Engineer: The target is ATP synthase subunit delta from Anaerolineae: MPGTDRGTPVSVKARPQDYAAAIYDLAFEAWSRPLHAVQQALAKDRDLRAALDDPRKPVEARLKLLEQAVPGGLNPEVRKFLGTLLESGQINQLDAILAEFERLVRRRPERKLAQVTSAVPLTEDEKAALRARLIERFGPDLEFEFKVDKSVLGGIYLRVGDQVIDGTVAGKLAALRDQLAA

The starting minibinder is: SAEELLDQMLDEYGPEEVEDILRDFAREHFGIDPDGVDPDIEDNPGLLIYLTMREQIDRVRRRRRRR

The predicted pose of the binder on its target:
């Protein structure tokens, strides 16, 4: 939680991150709603799908067909994107693209932050080995931060998520490394 | 609406800080670099959402200047 929101009054002033989250949620809806409508129209209308894949039709004519299939029309950003897909013959990738949107914003797993602080800089080989072991232990949805702090006693200080591991985490990683090297 | 929230955010923080906040959010949560990506080359959904937001902030800023 960035900043301090202690002393929260009854009328809580929105934080910058709260504005950003709300704005991006609305931006996601501006994409997902028309793309989902296009996806549904393509799923039930074989002739529309064939027309969109016909390179002899101008892209503007094909975009007009898409706009007719979407109640309320297409905002300029979605329209430009669909035009790009039509020009490249890639309208059939829409299902995969929409699935990526949903993964990114609506239902992505929380990524845990793995903070690795060492008394001296780690080599790139050491960082890669630590990433691999931590991913195997805690899952692939980790984001890594490596920093150097000479005040760290015992070599390496590890935090995964909101849990701080006090003391000599190097021993635990060394034991894990030995266990995995078998 | 996104434009109403952007208008409120612009009242509170000013345009340069708003752009920084939104750019940093996209980096942290979508895993993109808004400053180093060519939108014609990358089909990253996070980038497309960020570009949608950029168009909306530009529209809100133009409206505020026309007063």
């Amino acid at each position: 939680m960035p900043g301090t929101d202690r002393g929260t009054p009854v009328s809580v002033k929105a934080r910058p991150q709260d504005y950003a989250a709300a704005i991006y949620d609305l931006a996601f809806e501006a994409w997902s709603r028309p793309l989902h409508a296009v996806q549904q129209a393509l799923a039930k209308d074989r002739d529309l799908r064939a027309a969109l894949d016909d390179p002899r039709k101008p892209v503007e004519a094909r975009l007009k067909l898409l706009e007719q299939a979407v109640p309320g029309g297409l905002n300029p950003e979605v329209r430009k994107f669909l035009g790009t897909l039509l020009e490249s013959g890639q309208i059939n990738q829409l299902d995969a693209i929409l699935a990526e949107f949903e993964r990114l914003v609506r239902r992505r797993p929380e990524r845990k932050l793995a903070q690795v602080t060492s008394a001296v800089p780690l080599t790139e080989d050491e960082k890669a080995a630590l990433r691999a072991r931590l991913i195997e232990r805690f899952g692939p949805d980790l984001e890594f931060e490596f920093k150097v702090d000479k005040s760290v006693l015992g070599g390496i200080y590890l935090r995964v998520g909101d849990q701080v591991i006090d003391g000599t985490v190097a021993g635990k990683l060394a034991a894990l490394r030995d266990q995995l090297a078998a | 609406s996104a434009e109403e929230l952007l208008d409120q955010m612009l009242d509170e923080y000013g345009p340069e800080e708003v752009e920084d906040i939104l750019r940093d959010f996209a980096r942290e949560h979508f895993g993109i670099d808004p400053d180093g990506v060519d939108p014609d080359i990358e089909d990253n959904p996070g980038l497309l959402i960020y570009l949608t937001m950029r168009e909306q902030i530009d529209r809100v800023r133009r409206r505020r200047r026309r007063r």

Analyst: All structures and binding effects here come from computation, not measurement.

Engineer: Do A2M and A26N make the binder grip the target better?

Analyst: No, predicted binding is worse. In the starting design, our reference, Ala2 rests against the target's Leu26 and Ala26 grazes its Tyr24. Both replacements are larger and might crowd the interface, but the mutant has no reliable pose to show this.

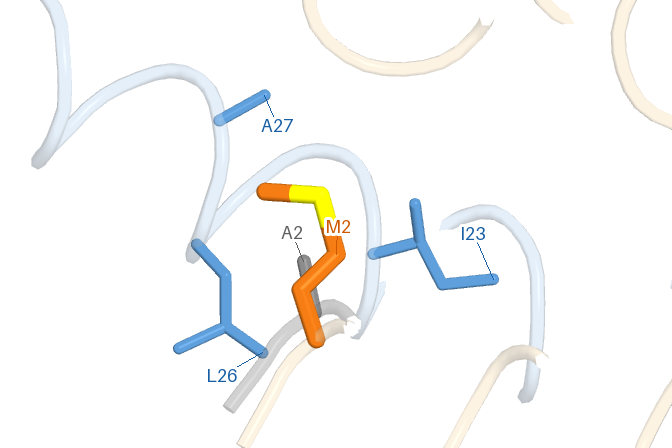
A2M near the target's Ile23, Leu26 and Ala27, with the old side chain gray, the new one orange and target residues blue. Each close-up shows one of several predicted models, with close polar atoms joined by dashes; the text goes by what most predictions agree on, which may be fewer bonds.

Engineer: With Q8K and L48Q, would the complex be more or less stable?

Analyst: Much less stable, the prediction says, with no dependable pose. The binder's Gln8 lies against the target's Tyr19, and Leu48 against its Trp31 and Phe81. Polar glutamine probably suits that aromatic patch poorly, though Lys8 may contribute.

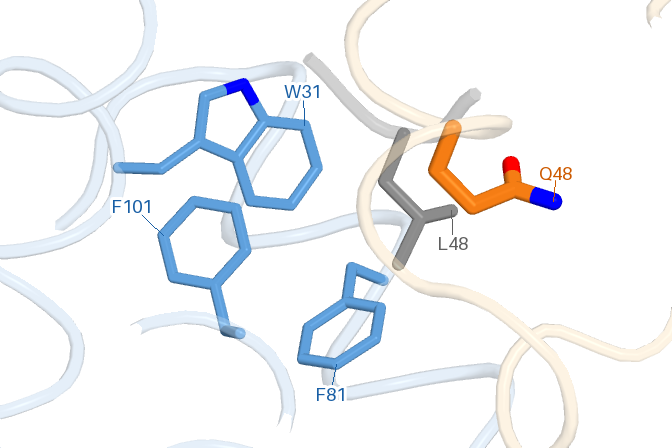
L48Q beside the target's Trp31, Phe81 and Phe101.

Engineer: Suppose I say S1I and L22W would impair recognition of the target. True?

Analyst: True, predicted recognition suffers badly and the pose is uncertain. Ser1 only brushes the target's Leu26, whereas Leu22, in the binder's second helix, meets its Ala20 and Tyr24, with a backbone hydrogen bond to the latter. Tryptophan may be too bulky there.

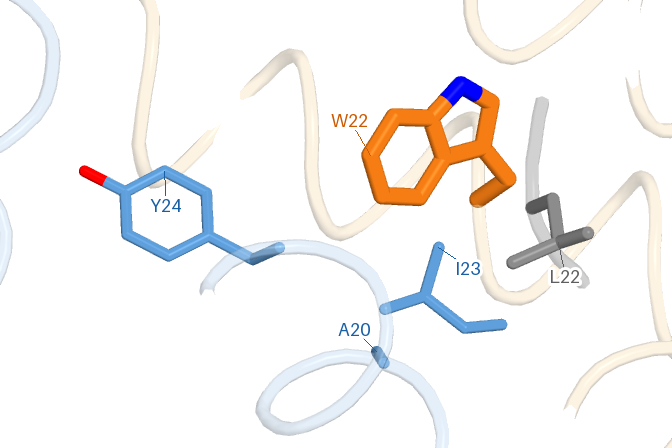
L22W near the target's Ala20, Ile23 and Tyr24.

Engineer: Do E12Q and Q56M improve binding?

Analyst: Yes, predicted binding goes up, and this mutant becomes the reference. Like Glu12, Gln12 touches the target's Lys13, but it adds hydrogen bonds to Tyr19 and the Ala14 backbone, having an amide that can donate as well as accept. In the third helix, Gln56 makes no lasting contact, while nonpolar Met56 reaches the target's Leu26 and Ala27. The binder's Ile49 loses touch with Ala27. Either change could explain the gain.

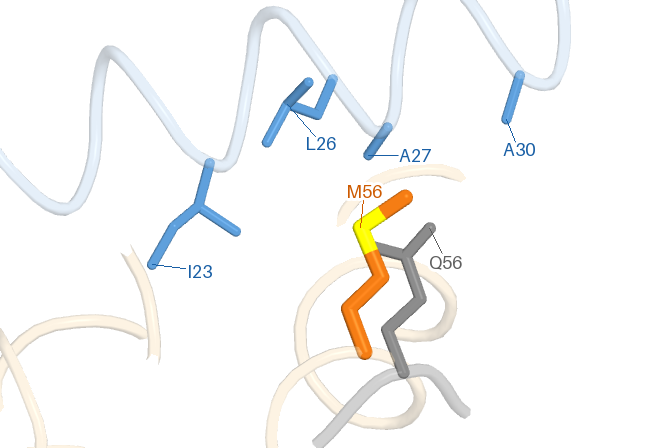
Q56M with the target's Ile23, Leu26, Ala27 and Ala30.

Engineer: Would L22W with T52F leave the complex more or less stable?

Analyst: Far less stable in the model, with no trustworthy pose. Leu22 now only skims the target's Ile23. Thr52 sits against its Ala27 and Trp31 and hydrogen-bonds to Trp31, which phenylalanine's side chain cannot do. That may matter, but Trp22 also appears in an earlier large loss.

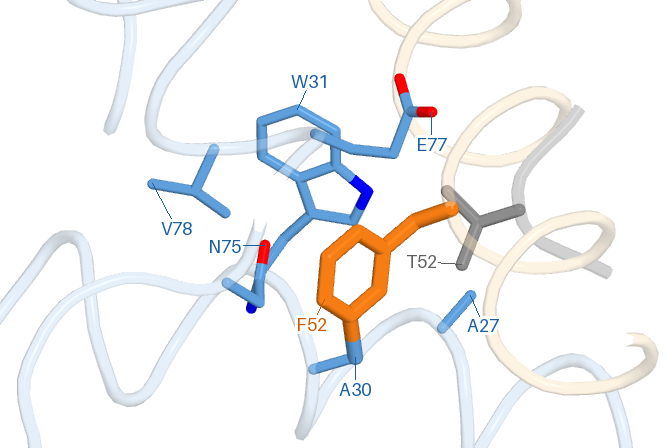
T52F near the target's Ala27, Trp31 and Glu77.

Engineer: I49Y and E55K would impair recognition. True?

Analyst: True, the predicted drop is large and the pose unreliable. The binder's Ile49 nestles against the target's Tyr24 and Phe101, while Glu55 hardly reaches its Glu77. I suspect tyrosine's ring doesn't fit, although the charge reversal comes with it.

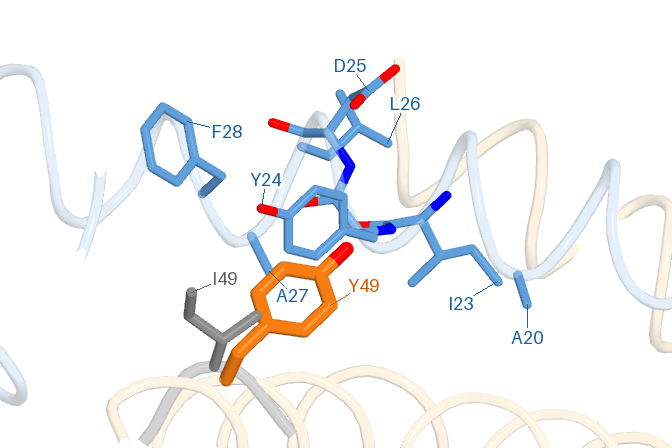
I49Y laid onto the reference pose, near the target's Tyr24, Ala27 and Phe28.

Engineer: Is binding better with L6Y and M53S?

Analyst: No, it is predicted to be far worse. The binder's Leu6 and Met53 both cover the target's Ile23. Tyr6 scarcely touches it, and short, polar Ser53 keeps only the contact with the target's Tyr24. The binder's Met9 also leaves Ile23, and Ala2 leaves Leu26. Its Leu5 gains Ile23, and Leu22 regains Ala20 and the backbone bond to Tyr24, but thinner nonpolar cover over Ile23 plausibly outweighs that.

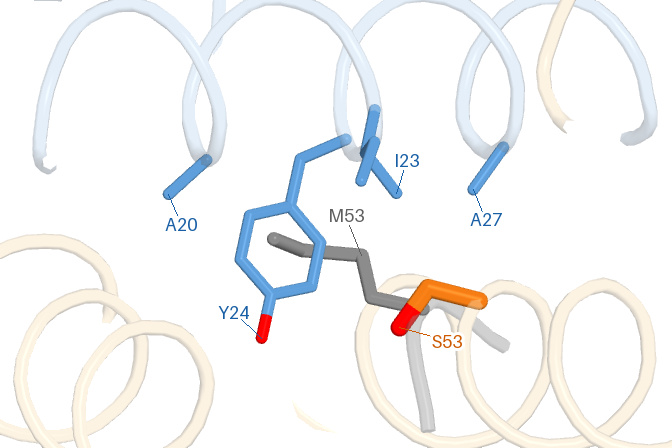
M53S beside the target's Ile23 and Tyr24.

Engineer: What would L6V and F30L do to the complex's stability?

Analyst: It comes out more stable in the prediction, making this the reference. Val6 keeps Leu6's contact with the target's Ile23. Phe30 touches the target's Tyr24 and Leu104, and Leu30 only Tyr24. Again the binder's Ala2 leaves Leu26 and Met9 leaves Ile23. Compact side chains may fit more easily, but the contacts don't explain the gain.

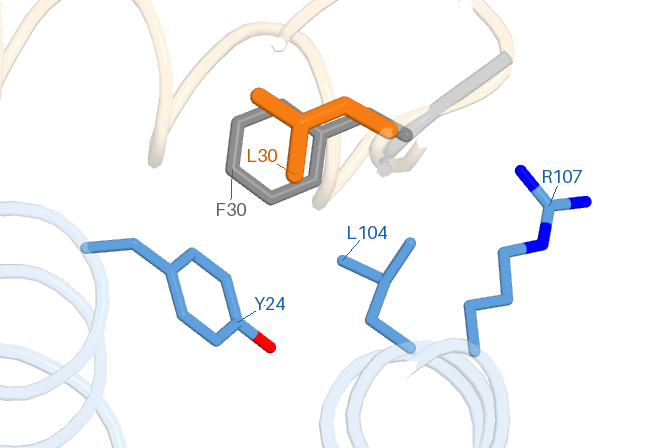
F30L with the target's Tyr24, Leu104 and Arg107.

Engineer: Is it true that L5D and Q12I would impair recognition?

Analyst: True, modelled recognition falls sharply, and no firm pose emerges. In the first helix, Leu5 leans on the target's Ala22, and Gln12 lies against and hydrogen-bonds to its Tyr19. Aspartate brings charge to a nonpolar contact, and isoleucine's side chain cannot make that bond. Either could be costly.

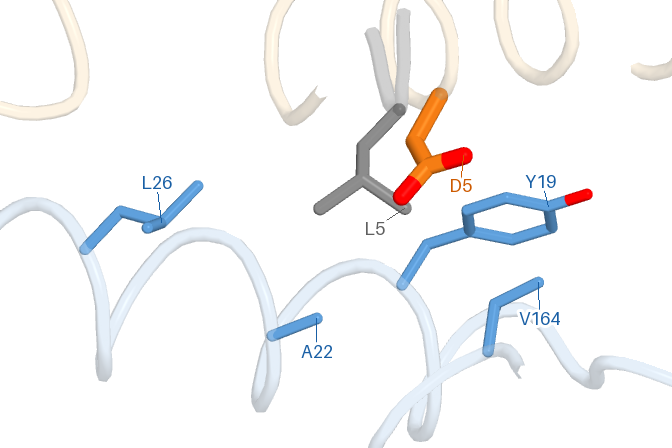
L5D laid onto the reference pose, near the target's Tyr19, Ala22 and Leu26.

Engineer: Do L5V and D43T make it bind better?

Analyst: Yes, computed binding improves, so both changes enter the reference. Leu5 touches the target's Ala22, whereas Val5 joins the nonpolar group on Ile23. In a binder loop, Asp43 brushes the target's Gln90, and Thr43 instead brushes Phe81 and Leu85. An uncharged residue may suit those greasy neighbours, but neither change is tested alone.

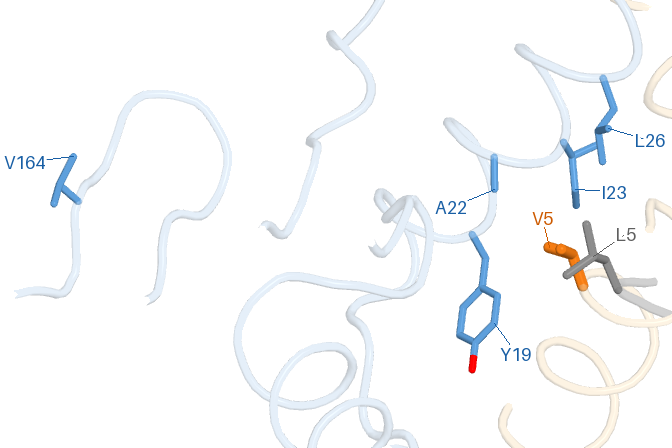
L5V near the target's Tyr19, Ala22 and Ile23.

Engineer: With P45V and I49L, is the complex more or less stable?

Analyst: Less stable, as modelled. Val45 keeps Pro45's contacts with the target's Glu100 and Phe101 and adds Leu104. Leu49 keeps Ile49's with Tyr24, Phe28 and Phe101 and adds Ala27. The contacts don't account for the loss; proline's rigidity or isoleucine's branching may matter.

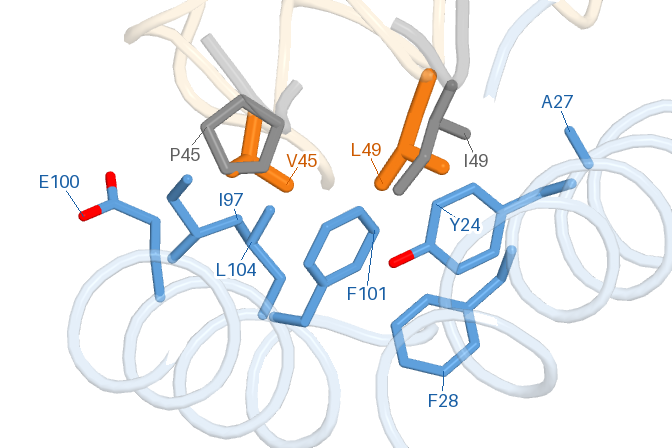
I49L and P45V among the target's Tyr24, Phe28, Glu100, Phe101 and Leu104.

Engineer: R63A and R66A would impair recognition. True?

Analyst: Not true; predicted recognition holds steady, and the reference stays. These positions, near the end of the third helix, make no lasting target contact as arginine or alanine, which likely explains it.

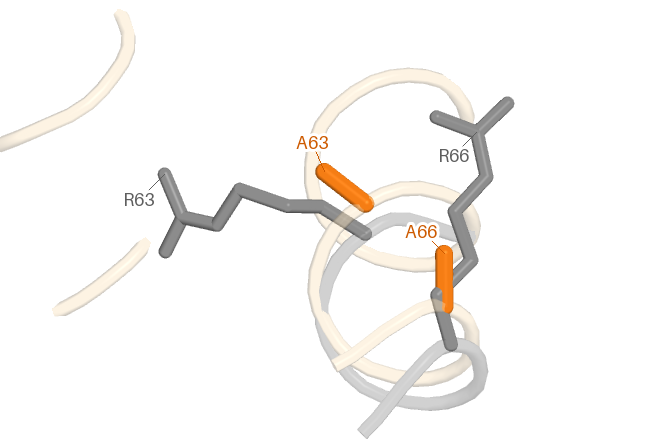
R63A and R66A, with no target residue close enough to draw.

Engineer: Do Q8A and E42D strengthen binding?

Analyst: No, predicted binding stays about the same, so neither is kept. Ala8 still touches the target's Tyr19, suggesting Gln8's amide is dispensable. Glu42 rests on the target's Thr84, while the shorter Asp42 only skims Thr84 and Phe81. The binder's Phe25 also loses contact with Pro109, at little apparent cost.

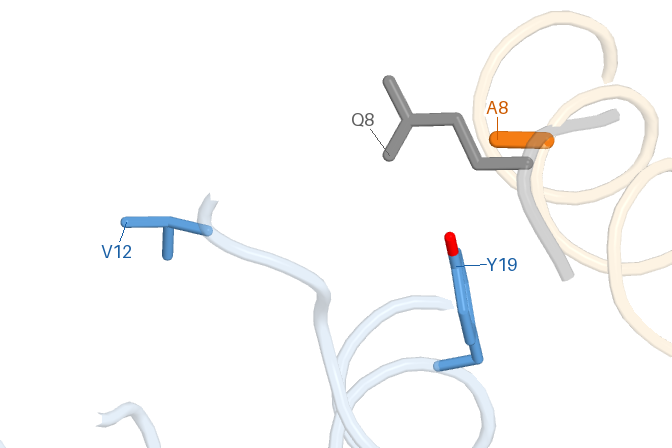
Q8A beside the target's Val12 and Tyr19.

Engineer: Would L48N and I49L make the complex more or less stable?

Analyst: The prediction is far less stable. Polar Asn48 keeps Leu48's contact with the target's Trp31 but loses Phe81. Leu49 still meets Tyr24 and Phe101 but trades Phe28 for Trp31, and the binder's Tyr13 loses its hydrogen bond to the Ala14 backbone. Together with L48Q, this suggests position 48 needs a hydrophobic side chain, though Leu49 may share the blame.

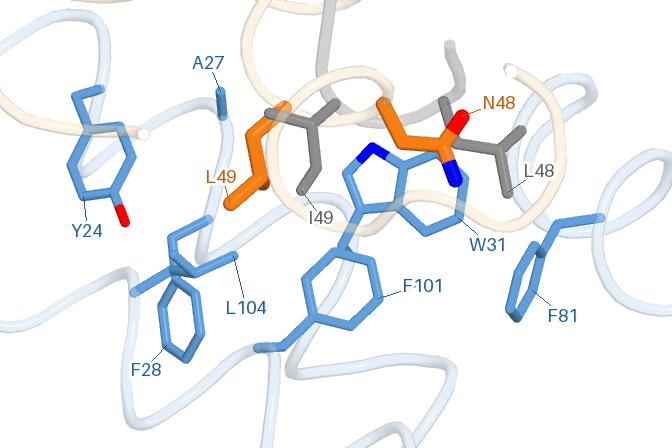
I49L and L48N near the target's Tyr24, Phe28, Trp31, Phe81 and Phe101.

Engineer: S1T and I49R would impair recognition. True?

Analyst: True, predicted recognition is far poorer, with no convincing pose. Ser1 just grazes the target's Leu26, and threonine is a mild change. Arg49 is the likelier cause, bringing a long, charged side chain to where Ile49 meets the target's Tyr24, Phe28 and Phe101.

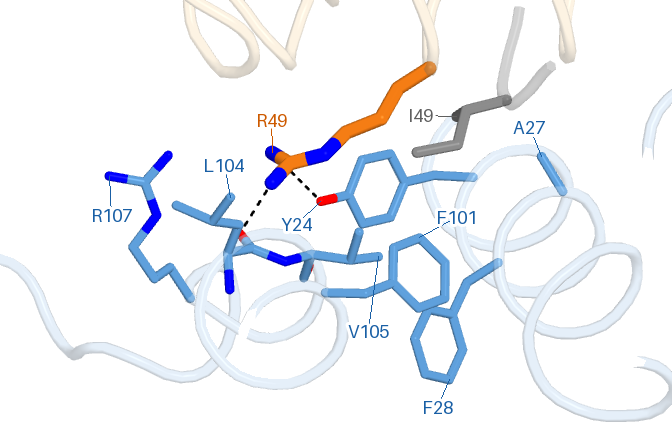
I49R near the target's Tyr24, Phe28 and Phe101.

Engineer: Which design is best overall?

Analyst: The one carrying L5V, L6V, E12Q, F30L, D43T and Q56M. It is predicted to bind far better than the start, with a confidently modelled interface: SAEEVVDQMLDQYGPEEVEDILRDFAREHLGIDPDGVDPDIETNPGLLIYLTMREMIDRVRRRRRRR

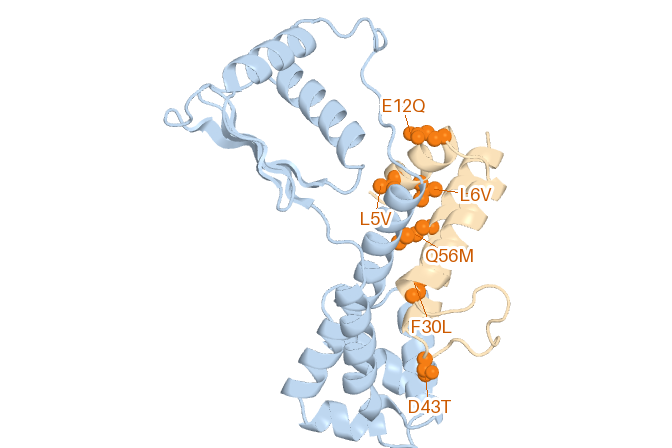
The final complex, with the target pale blue, the binder pale orange and side chains that differ from the start as orange spheres.

Engineer: What does this target want from a binder?

Analyst: The predictions favor well-fitted nonpolar side chains along its helices, though paired changes make each position's role an inference. In the binder's third helix, they favor Leu48 against the target's Trp31 and Phe81, Ile49 against Tyr24, Phe28 and Phe101, Pro45 by Glu100 and Phe101, and Met56 over Leu26 and Ala27. The binder's Val5, Val6, Met53 and Ile57 cover the target's Ile23, while its Phe25 and Leu30 meet Tyr24.

The favored polar groups have hydrogen-bond partners: the binder's Gln12 with the target's Tyr19, Tyr13 with the Ala14 backbone, and Thr52 with Trp31. Binder positions 8, 63 and 66 appear to tolerate alanine.

The predictions argue against large aromatics at binder positions 6, 22, 49 and 52, and against polar or charged residues at 5, 48, 49 and 53. Even leucine at 49 appears only in mutants predicted to bind worse, so shape seems to matter alongside hydrophobicity.